The target is a DUF6984 domain-containing protein from Acinetobacter: MKLLTIDEIFIIKSLIEISQIKINIPVALDKCYSIPMNDGGMGSFKIIYPEEICSDFGELTTTGTQIDYSDHGKYVNIALFIDRNFIPREIDSFVGDSSSLTEPFKIENIKKIYLI

The starting binder is a nanobody, numbered sequentially along its chain: DVQLVESGGGLVQAGGSLRLSCAASGFTISLYYMYWGRQAPGKGREWVSFIQPYRGGTAYASSVKGRFTISRDNAKNTLYLQMNNLKPEDTALYYCAKANGGSSPARIASWGQGTQVTVSS

A model of the two together, with the target as the first chain:
């Protein structure tokens, strides 16, 4: 478990900012952590809020906001998932050819941020 | 109570077509990643296709791209797989699945029982 990076915070904030859903951020993101998900290295991660004990928030739904991202020419789709209380819980990253990300997320690789 | 019920499988000659259905209850399919997967005899389970929530963006395994089409009817809460130009290697138990999160395999929460597709040469 590690603190969210500047790039990860930018991704999360960007997906929140364009969302038409009221998003509840209980603690400033620079105090939050990430845990990689077991997705074959595609870059999906859980957002962990300090002092929070529960790790099972049930079903998550997307905000409908997405990022088109380029990983050295590979298409990557990034989306935000929230719980029933509208708290961001996961960043979902899907690499189009199902391979791993080449490197950690970088802001300069973002191509488009949009609402579905 | 989440339920996924597949139907539409059967025996078909190579080059033929089948349309699979997955009737969902207990949740609204347009809010989740929905999958088709298959398992051939003596092989592991492989994903075939998925459809994203809301927009309904689709993805396909390379072995079926251009031949199979995933779709959904939100009013009927039903997921479909149109399979054209079927080949003997498409023979498998086909099942649909619901994720309780994004596209990560770790988020797949529920599977149906499956419908058998057999393609004769």
């Amino acid at each position: 478990m590690k603190l969210l990076t500047i790039d990860e915070i930018f991704i999360i904030k960007s997906l929140i900012e364009i969302s038409q859903i009221k998003i509840n951020i209980p603690v400033a993101l620079d105090k939050c952590y990430s845990i990689p998900m077991n997705d074959g290295g595609m870059g999906s991660f859980k957002i962990i809020y300090p002092e929070e004990i529960c790790s099972d928030f049930g079903e998550l739904t997307t905000t409908g906001t997405q990022i088109d991202y380029s990983d050295h020419g590979k298409y990557v789709n990034i989306a935000l998932f929230i719980d029933r209380n509208f708290i961001p819980r996961e960043i979902d990253s899907f690499v189009g050819d199902s391979s791993s990300l080449t490197e950690p997320f970088k802001i300069e690789n973002i191509k488009k941020i949009y609402l579905i | 109570d989440v339920q996924l019920v597949e139907s539409g499988g059967g025996l078909v000659q190579a080059g033929g077509s089948l349309r699979l259905s997955c009737a969902a209850s207990g949740f609204t399919i347009s809010l989740y990643y929905m999958y088709w997967g298959r398992q051939a005899p003596g092989k592991g389970r492989e994903w075939v296709s998925f459809i994203q929530p809301y927009r309904g963006g689709t993805a396909y395994a390379s072995s079926v791209k251009g031949r199979f089409t995933i779709s959904r009817d939100n009013a009927k809460n039903t997921l479909y797989l149109q399979m054209n130009n079927l080949k003997p290697e498409d023979t498998a138990l086909y099942y649909c699945a619901k994720a309780n999160g994004g596209s990560s395999p770790a988020r797949i929460a529920s599977w149906g029982q499956g419908t058998q597709v057999t393609v004769s040469s």

All structures and effects on binding described here are computed rather than measured, and they may be mistaken.

What happens when the starting nanobody takes the mutations Y32R and S103Y?

It is predicted to bind more weakly, so the starting design remains the current lead. Tyr32 in CDR1 originally lies against the target's Glu59 and hydrogen-bonds to it, while Ser103 in CDR3 hydrogen-bonds to the target's Asp92. The variant cannot be placed reliably on the target, and disturbing either site could account for the loss.

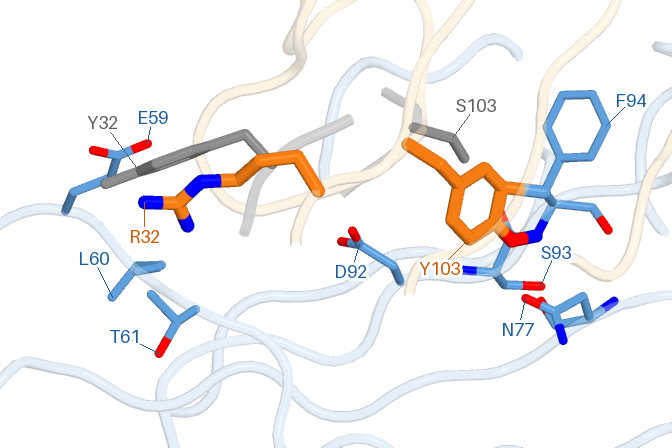
S103Y and Y32R near target residues including Glu59 and Asp92, with old side chains in gray, new ones in orange and the target's residues in blue. These views use one predicted model apiece and draw its polar contacts as dashes; the text counts only contacts that most of the models share.

How does the combination R55K, G102Y, S103I and R107N fare?

It scores below the current lead and is dropped. In the lead, Arg55 in CDR2 touches the target's Tyr114 and Ile116, and Arg107 in CDR3 forms a salt bridge with the target's Glu90. Isoleucine lacks the hydroxyl that Ser103 offers to Asp92, and tyrosine needs far more room than Gly102. With no dependable pose, the four effects cannot be separated.

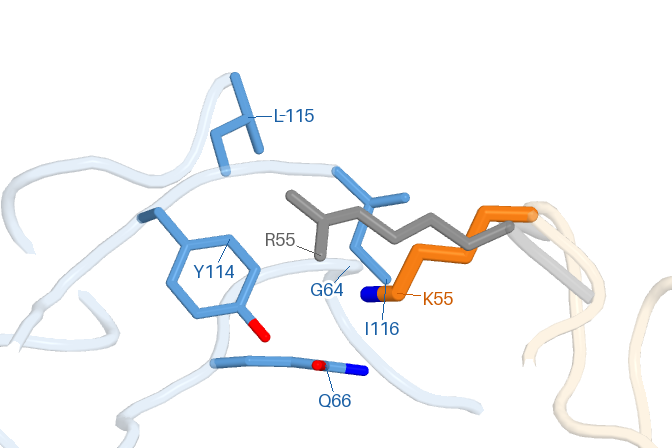
R55K, overlaid on the earlier design's pose, near the target's Gln66, Tyr114 and Ile116.

What do L31I and Y33G do in CDR1?

Predicted affinity decreases, and neither is kept. The binder's Leu31 has no lasting contact with the target, but its Tyr33 rests on the target's Phe81. Removing that aromatic ring is the likelier cause, although the mutations come together and the new binding mode is uncertain.

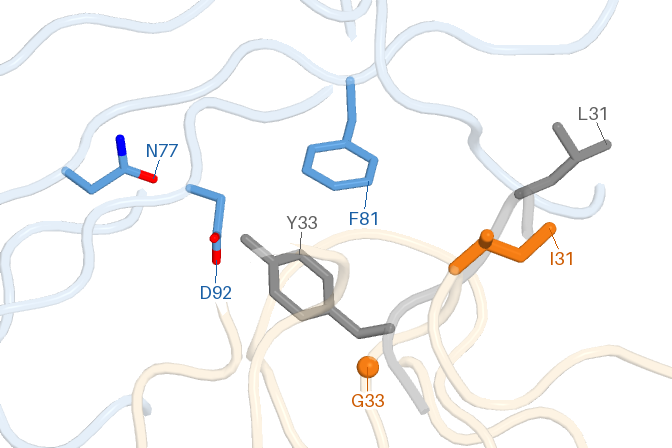
Y33G and L31I with the target's Asn77, Phe81 and Asp92.

What follows from G57Y in CDR2?

This mutation is predicted to stabilize the complex, and the variant becomes the current lead. Gly57 has no steady partner, whereas tyrosine lays its ring against the target's Tyr75 and Phe94 and hydrogen-bonds to the backbone of Gly96. Covering this aromatic patch appears to outweigh a contact lost elsewhere, between the binder's Arg107 and the target's Met37.

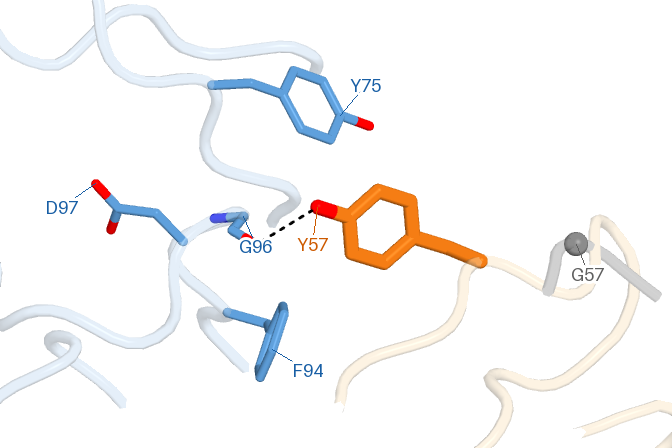
G57Y beside the target's Tyr75, Phe94, Gly96 and Asp97.

With Tyr57 in place, what is the effect of Y32H, R55Q, N100R and P105T?

The variant scores far below the current lead and is set aside. The binder's Tyr32 and Asn100 both lean on the target's Glu59, and Asn100 shares a backbone hydrogen bond with the target's Leu60. This step alters both residues, along with the contacting Arg55 and the peripheral Pro105. Disruption around Glu59 is plausible, but there is no trustworthy pose to confirm it.

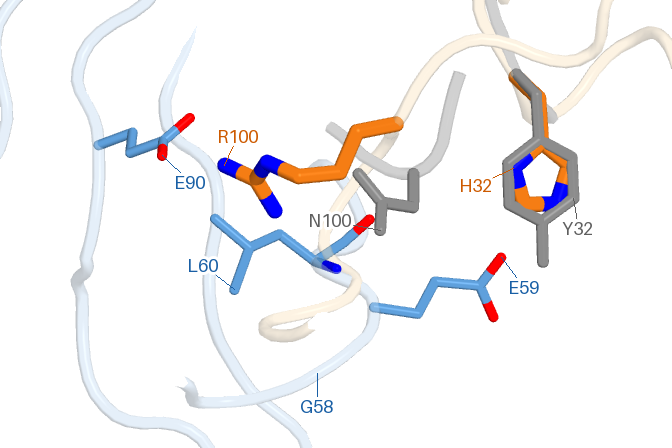
N100R and Y32H, overlaid on the earlier design's pose, near the target's Glu59, Leu60 and Glu90.

How does the current lead respond to S104E in CDR3?

Predicted affinity decreases sharply, so the lead keeps its serine. Ser104 touches the target's Met37 and hydrogen-bonds to the backbone of Asn38. The glutamate variant has no well-defined placement. One possibility is that an uncompensated negative charge is costly near the target's acidic Asp39 and Glu90.

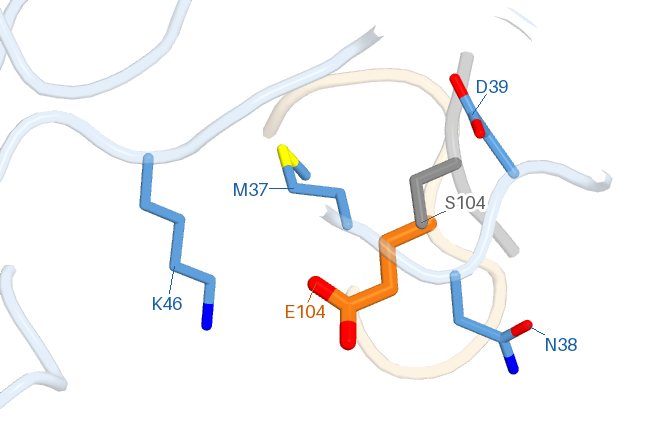
S104E with the target's Met37, Asn38, Asp39 and Lys46.

What if CDR3 takes N100S, G102N, S103R and S104G at once?

By the model, this variant is much less likely to bind, and it is discarded. It replaces the binder residues that hydrogen-bond to the target's Leu60, Asp92 and Asn38. Removing one glycine and adding another may also reshape the loop. No clear pose emerges, and no single mutation can be blamed.

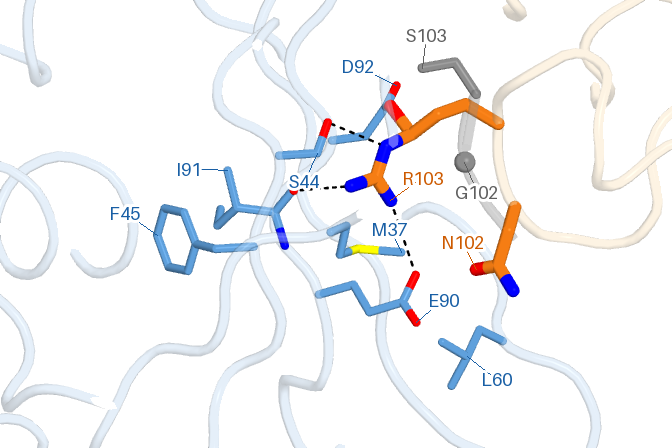
S103R and G102N near the target's Met37, Ser44, Glu90 and Asp92.

What does R55K do by itself?

Predicted affinity is essentially unchanged, and the current lead retains arginine. Arg55 lies against the target's Tyr114 and Ile116 but also sits near the like charge of its Lys112. Lysine only grazes Ile116. Since giving up that packing costs so little, position 55 seems to contribute little on balance.

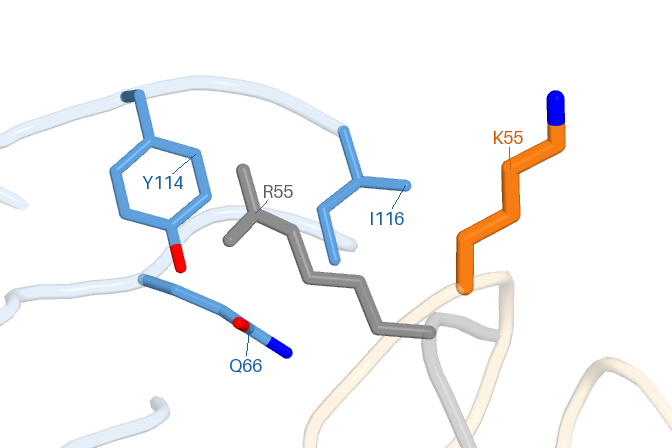
R55K beside the target's Gln66, Tyr114 and Ile116.

Where do Y57W and G102N leave the design?

It is predicted to bind far more weakly, and the lead stands. Tryptophan is aromatic, but it is bulkier than Tyr57 and may fit differently against the target's Tyr75 and Phe94. Asparagine adds a side chain where Gly102 skims the target's Phe81, Glu90 and Asp92. The new contacts are unresolved, and either mutation could be responsible.

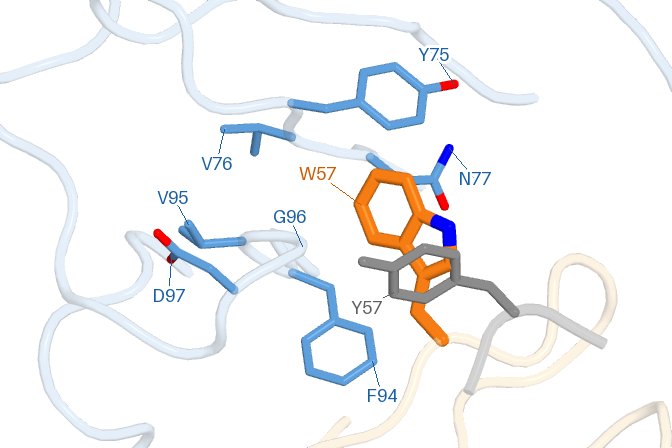
Y57W among the target's Tyr75, Asn77, Phe94 and Gly96.

What comes of pairing Y57I with P105D?

The pair is predicted to destabilize the complex greatly and is not kept. Isoleucine has neither the ring nor the hydroxyl of the binder's Tyr57. Aspartate replaces the rigid Pro105 with a negative charge close to the target's Asp39. Both are reasonable suspects, though the pose is too uncertain to test either.

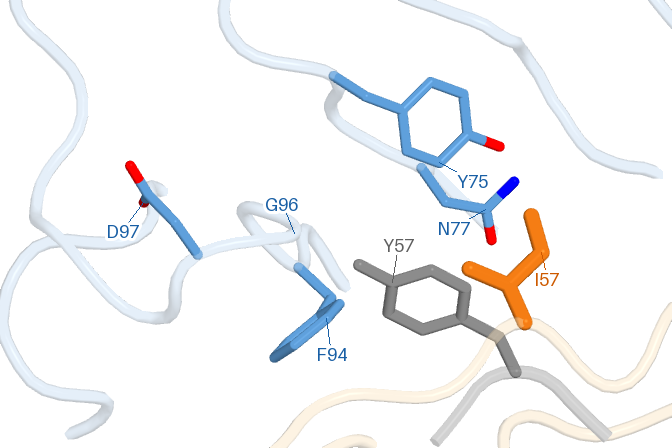
Y57I with the target's Tyr75, Asn77, Phe94 and Gly96.

What is the effect of G102A in CDR3?

The variant scores far below the current lead, so glycine stays. Gly102 only brushes the target's Phe81, Glu90 and Asp92, and the alanine variant has no reliable pose, so contacts alone do not explain the drop. There may be no room for even a methyl group, or the loop may need backbone angles that only glycine adopts easily.

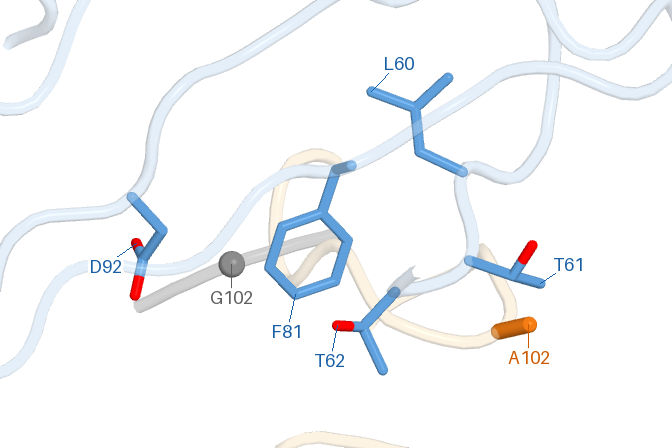
G102A, overlaid on the earlier design's pose, near the target's Leu60, Phe81 and Asp92.

How do G102S and R107Q perform together?

Predicted affinity decreases steeply, and both are rejected. The binder's Arg107 rests on the target's Leu60 and pairs with Glu90 in a salt bridge that neutral glutamine cannot form. Serine also puts a side chain at position 102. The model gives no firm arrangement from which to apportion the loss.

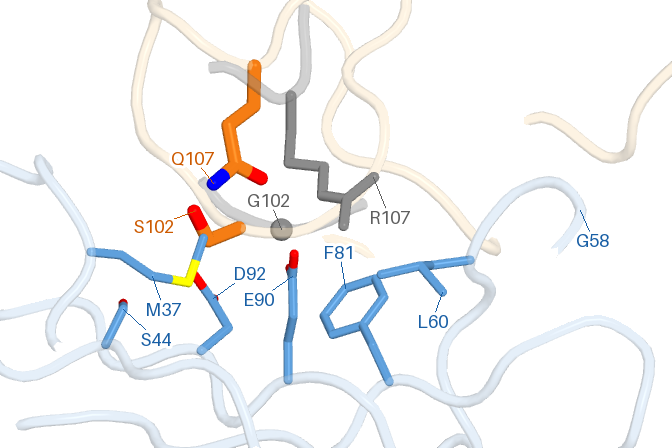
G102S and R107Q near the target's Leu60, Phe81, Glu90 and Asp92.

And what of G102S alone?

It is predicted to bind more weakly than the current lead, which is again unchanged. Even with Arg107 intact, the binder finds no convincing pose. The loss is smaller than in the previous step, suggesting that R107Q adds to the damage there. As both alanine and serine lose ground, position 102 appears to need glycine's small size or flexibility.

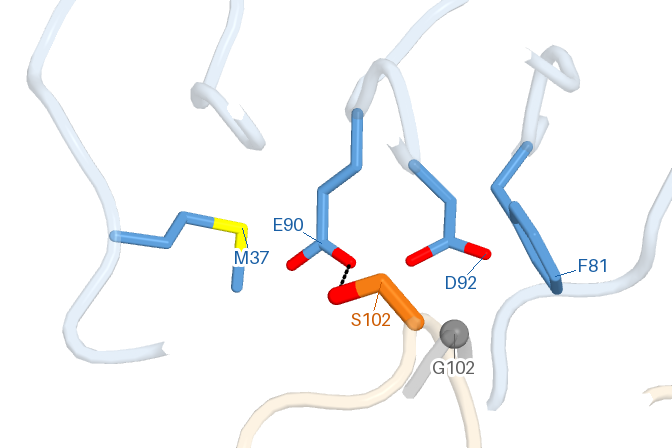
G102S with the target's Met37, Phe81, Glu90 and Asp92.

What does S103D do in the same loop?

It makes the nanobody much less likely to bind, by the model, and is dropped. Ser103 hydrogen-bonds to the target's Asp92 through both backbone and side chain. Aspartate would turn a side-chain donor into a carboxylate facing another carboxylate. Repulsion is the natural inference, although the variant's placement is uncertain.

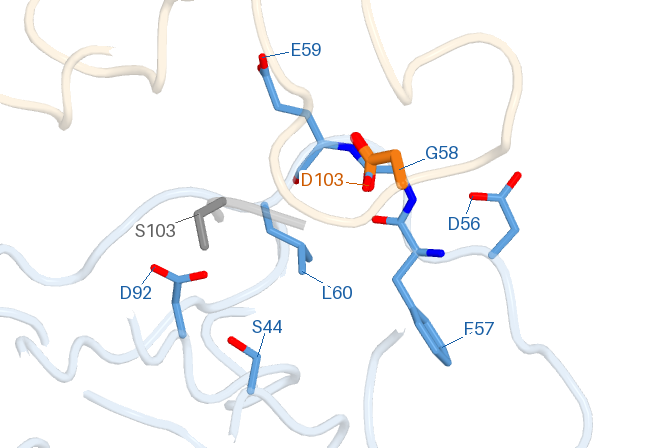
S103D, overlaid on the earlier design's pose, with the target's Ser44, Glu59, Leu60 and Asp92.

What happens when S103K and S104E are made together?

Predicted affinity increases greatly, and this variant becomes the current lead. Where Ser103 bonds only to Asp92, Lys103 forms salt bridges with the target's Asp39 and Asp92. It also hydrogen-bonds to the target's Ser44 and the backbone of Ser93, and lies along Met42 and Phe94. The binder's Glu104 preserves serine's contacts with Met37 and the Asn38 backbone while adding a salt bridge to the target's Lys46.

The surrounding interface adjusts. The binder's Tyr33 and Gln52 gain contact with Phe94, and Tyr33 also meets Asp92. Meanwhile its Arg55, Tyr57 and Ala59 let go of the target's Ile116, Tyr75 and Phe94, respectively.

Because S104E alone scores far below the same lead, adding S103K is what reverses the outcome. Lysine probably anchors the loop among the target's acidic residues and offsets the glutamate's charge. Whether it would do as well without Glu104 is untested.

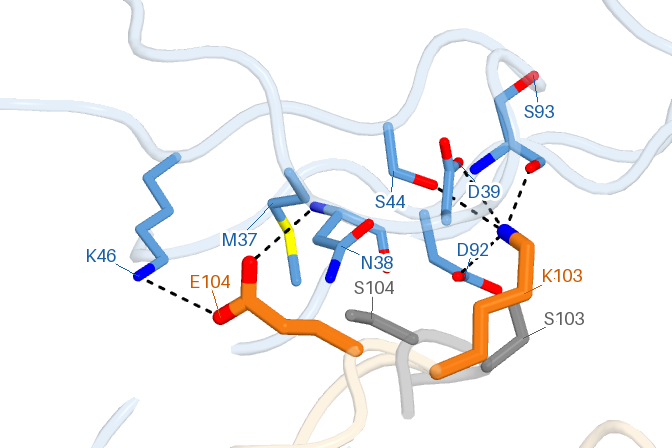
S103K and S104E among the target's Asn38, Asp39, Ser44, Lys46 and Asp92.

On this background, how do F50Y, R55I, Y57F and R107N fare?

The variant is predicted to bind more tightly, and all four pass into the current lead. In CDR2, Tyr50 keeps the contact with the target's Phe94, and Ile55 touches the target's Asn77 as arginine does in the previous lead. Phe57 retains the target's Asn77, Phe94 and Gly96 and regains Tyr75. In CDR3, Asn107 trades the Glu90 salt bridge and Leu60 contact for a hydrogen bond to the target's Glu90. Fuller coverage of the aromatic patch may help, but no mutation can be credited individually.

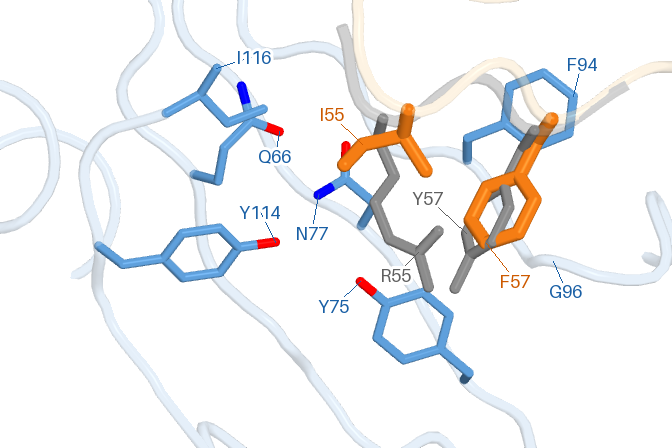
Y57F and R55I near the target's Tyr75, Asn77, Phe94 and Ile116.

What results from Y50M, I55M, F57R and P105T?

This set is predicted to destabilize the complex markedly, and the current lead stands. The binder's Met50 scarcely reaches the target's Phe94, Met55 shifts from the target's Asn77 to Ile116, and Thr105 loses proline's contact with the target's Asn38. Arg57 still meets Tyr75, Asn77 and Phe94 but not Gly96. Although the binder's Lys103 gains a backbone hydrogen bond to Asp92, losing both aromatic rings beside Phe94 may matter more, as may losing the proline.

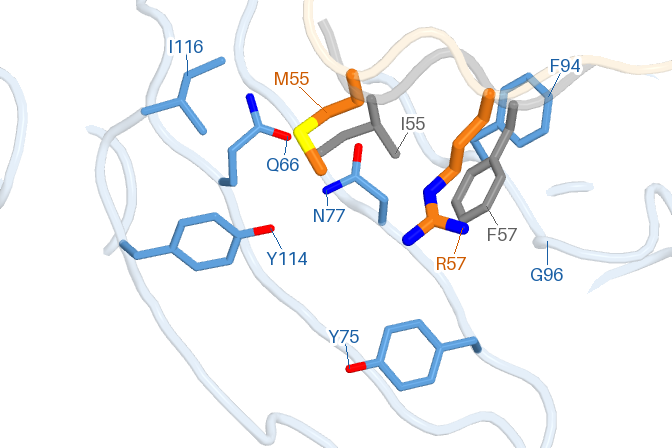
F57R and I55M near the target's Tyr75, Asn77, Phe94 and Ile116.

The best design overall carries F50Y, R55I, G57F, S103K, S104E and R107N. It scores far above the starting nanobody, and its interface is modelled with confidence.

Its sequence is: DVQLVESGGGLVQAGGSLRLSCAASGFTISLYYMYWGRQAPGKGREWVSYIQPYIGFTAYASSVKGRFTISRDNAKNTLYLQMNNLKPEDTALYYCAKANGGKEPANIASWGQGTQVTVSS

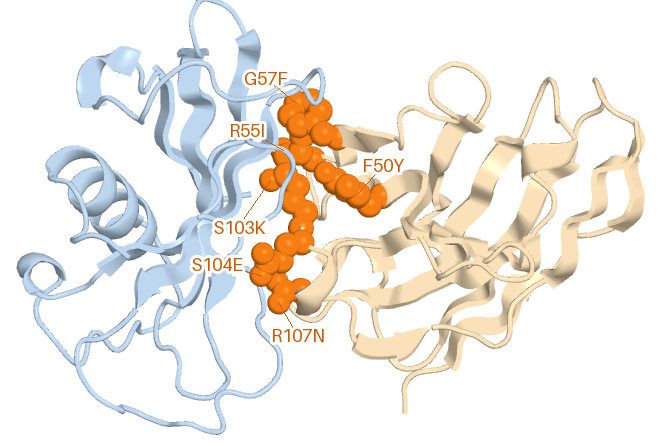
The whole final complex, with the target in pale blue, the binder in pale orange and side chains that differ from the start as orange spheres.

The predictions favor a binder that brings aromatic rings to the target's aromatic surface and a positive charge to its acidic patch. Binder positions 33, 50 and 57 surround the target's Phe94 with rings, and phenylalanine or tyrosine serves at 50 and 57. Lysine at 103 bridges the target's Asp39 and Asp92, and in its company glutamate at 104 reaches the target's Lys46.

The favored design also keeps Tyr32, Lys98 and Asn100 around the target's Glu59, Gln52 bonded to the target's Asn77, and Tyr54 against the target's Thr62, although none of these is tested alone. Position 55 appears tolerant, and 107 can meet the target's Glu90 with arginine or, in the final setting, asparagine. The predictions argue against adding a side chain at Gly102, placing aspartate at 103, introducing Glu104 without Lys103, or stripping the rings from around the target's Phe94.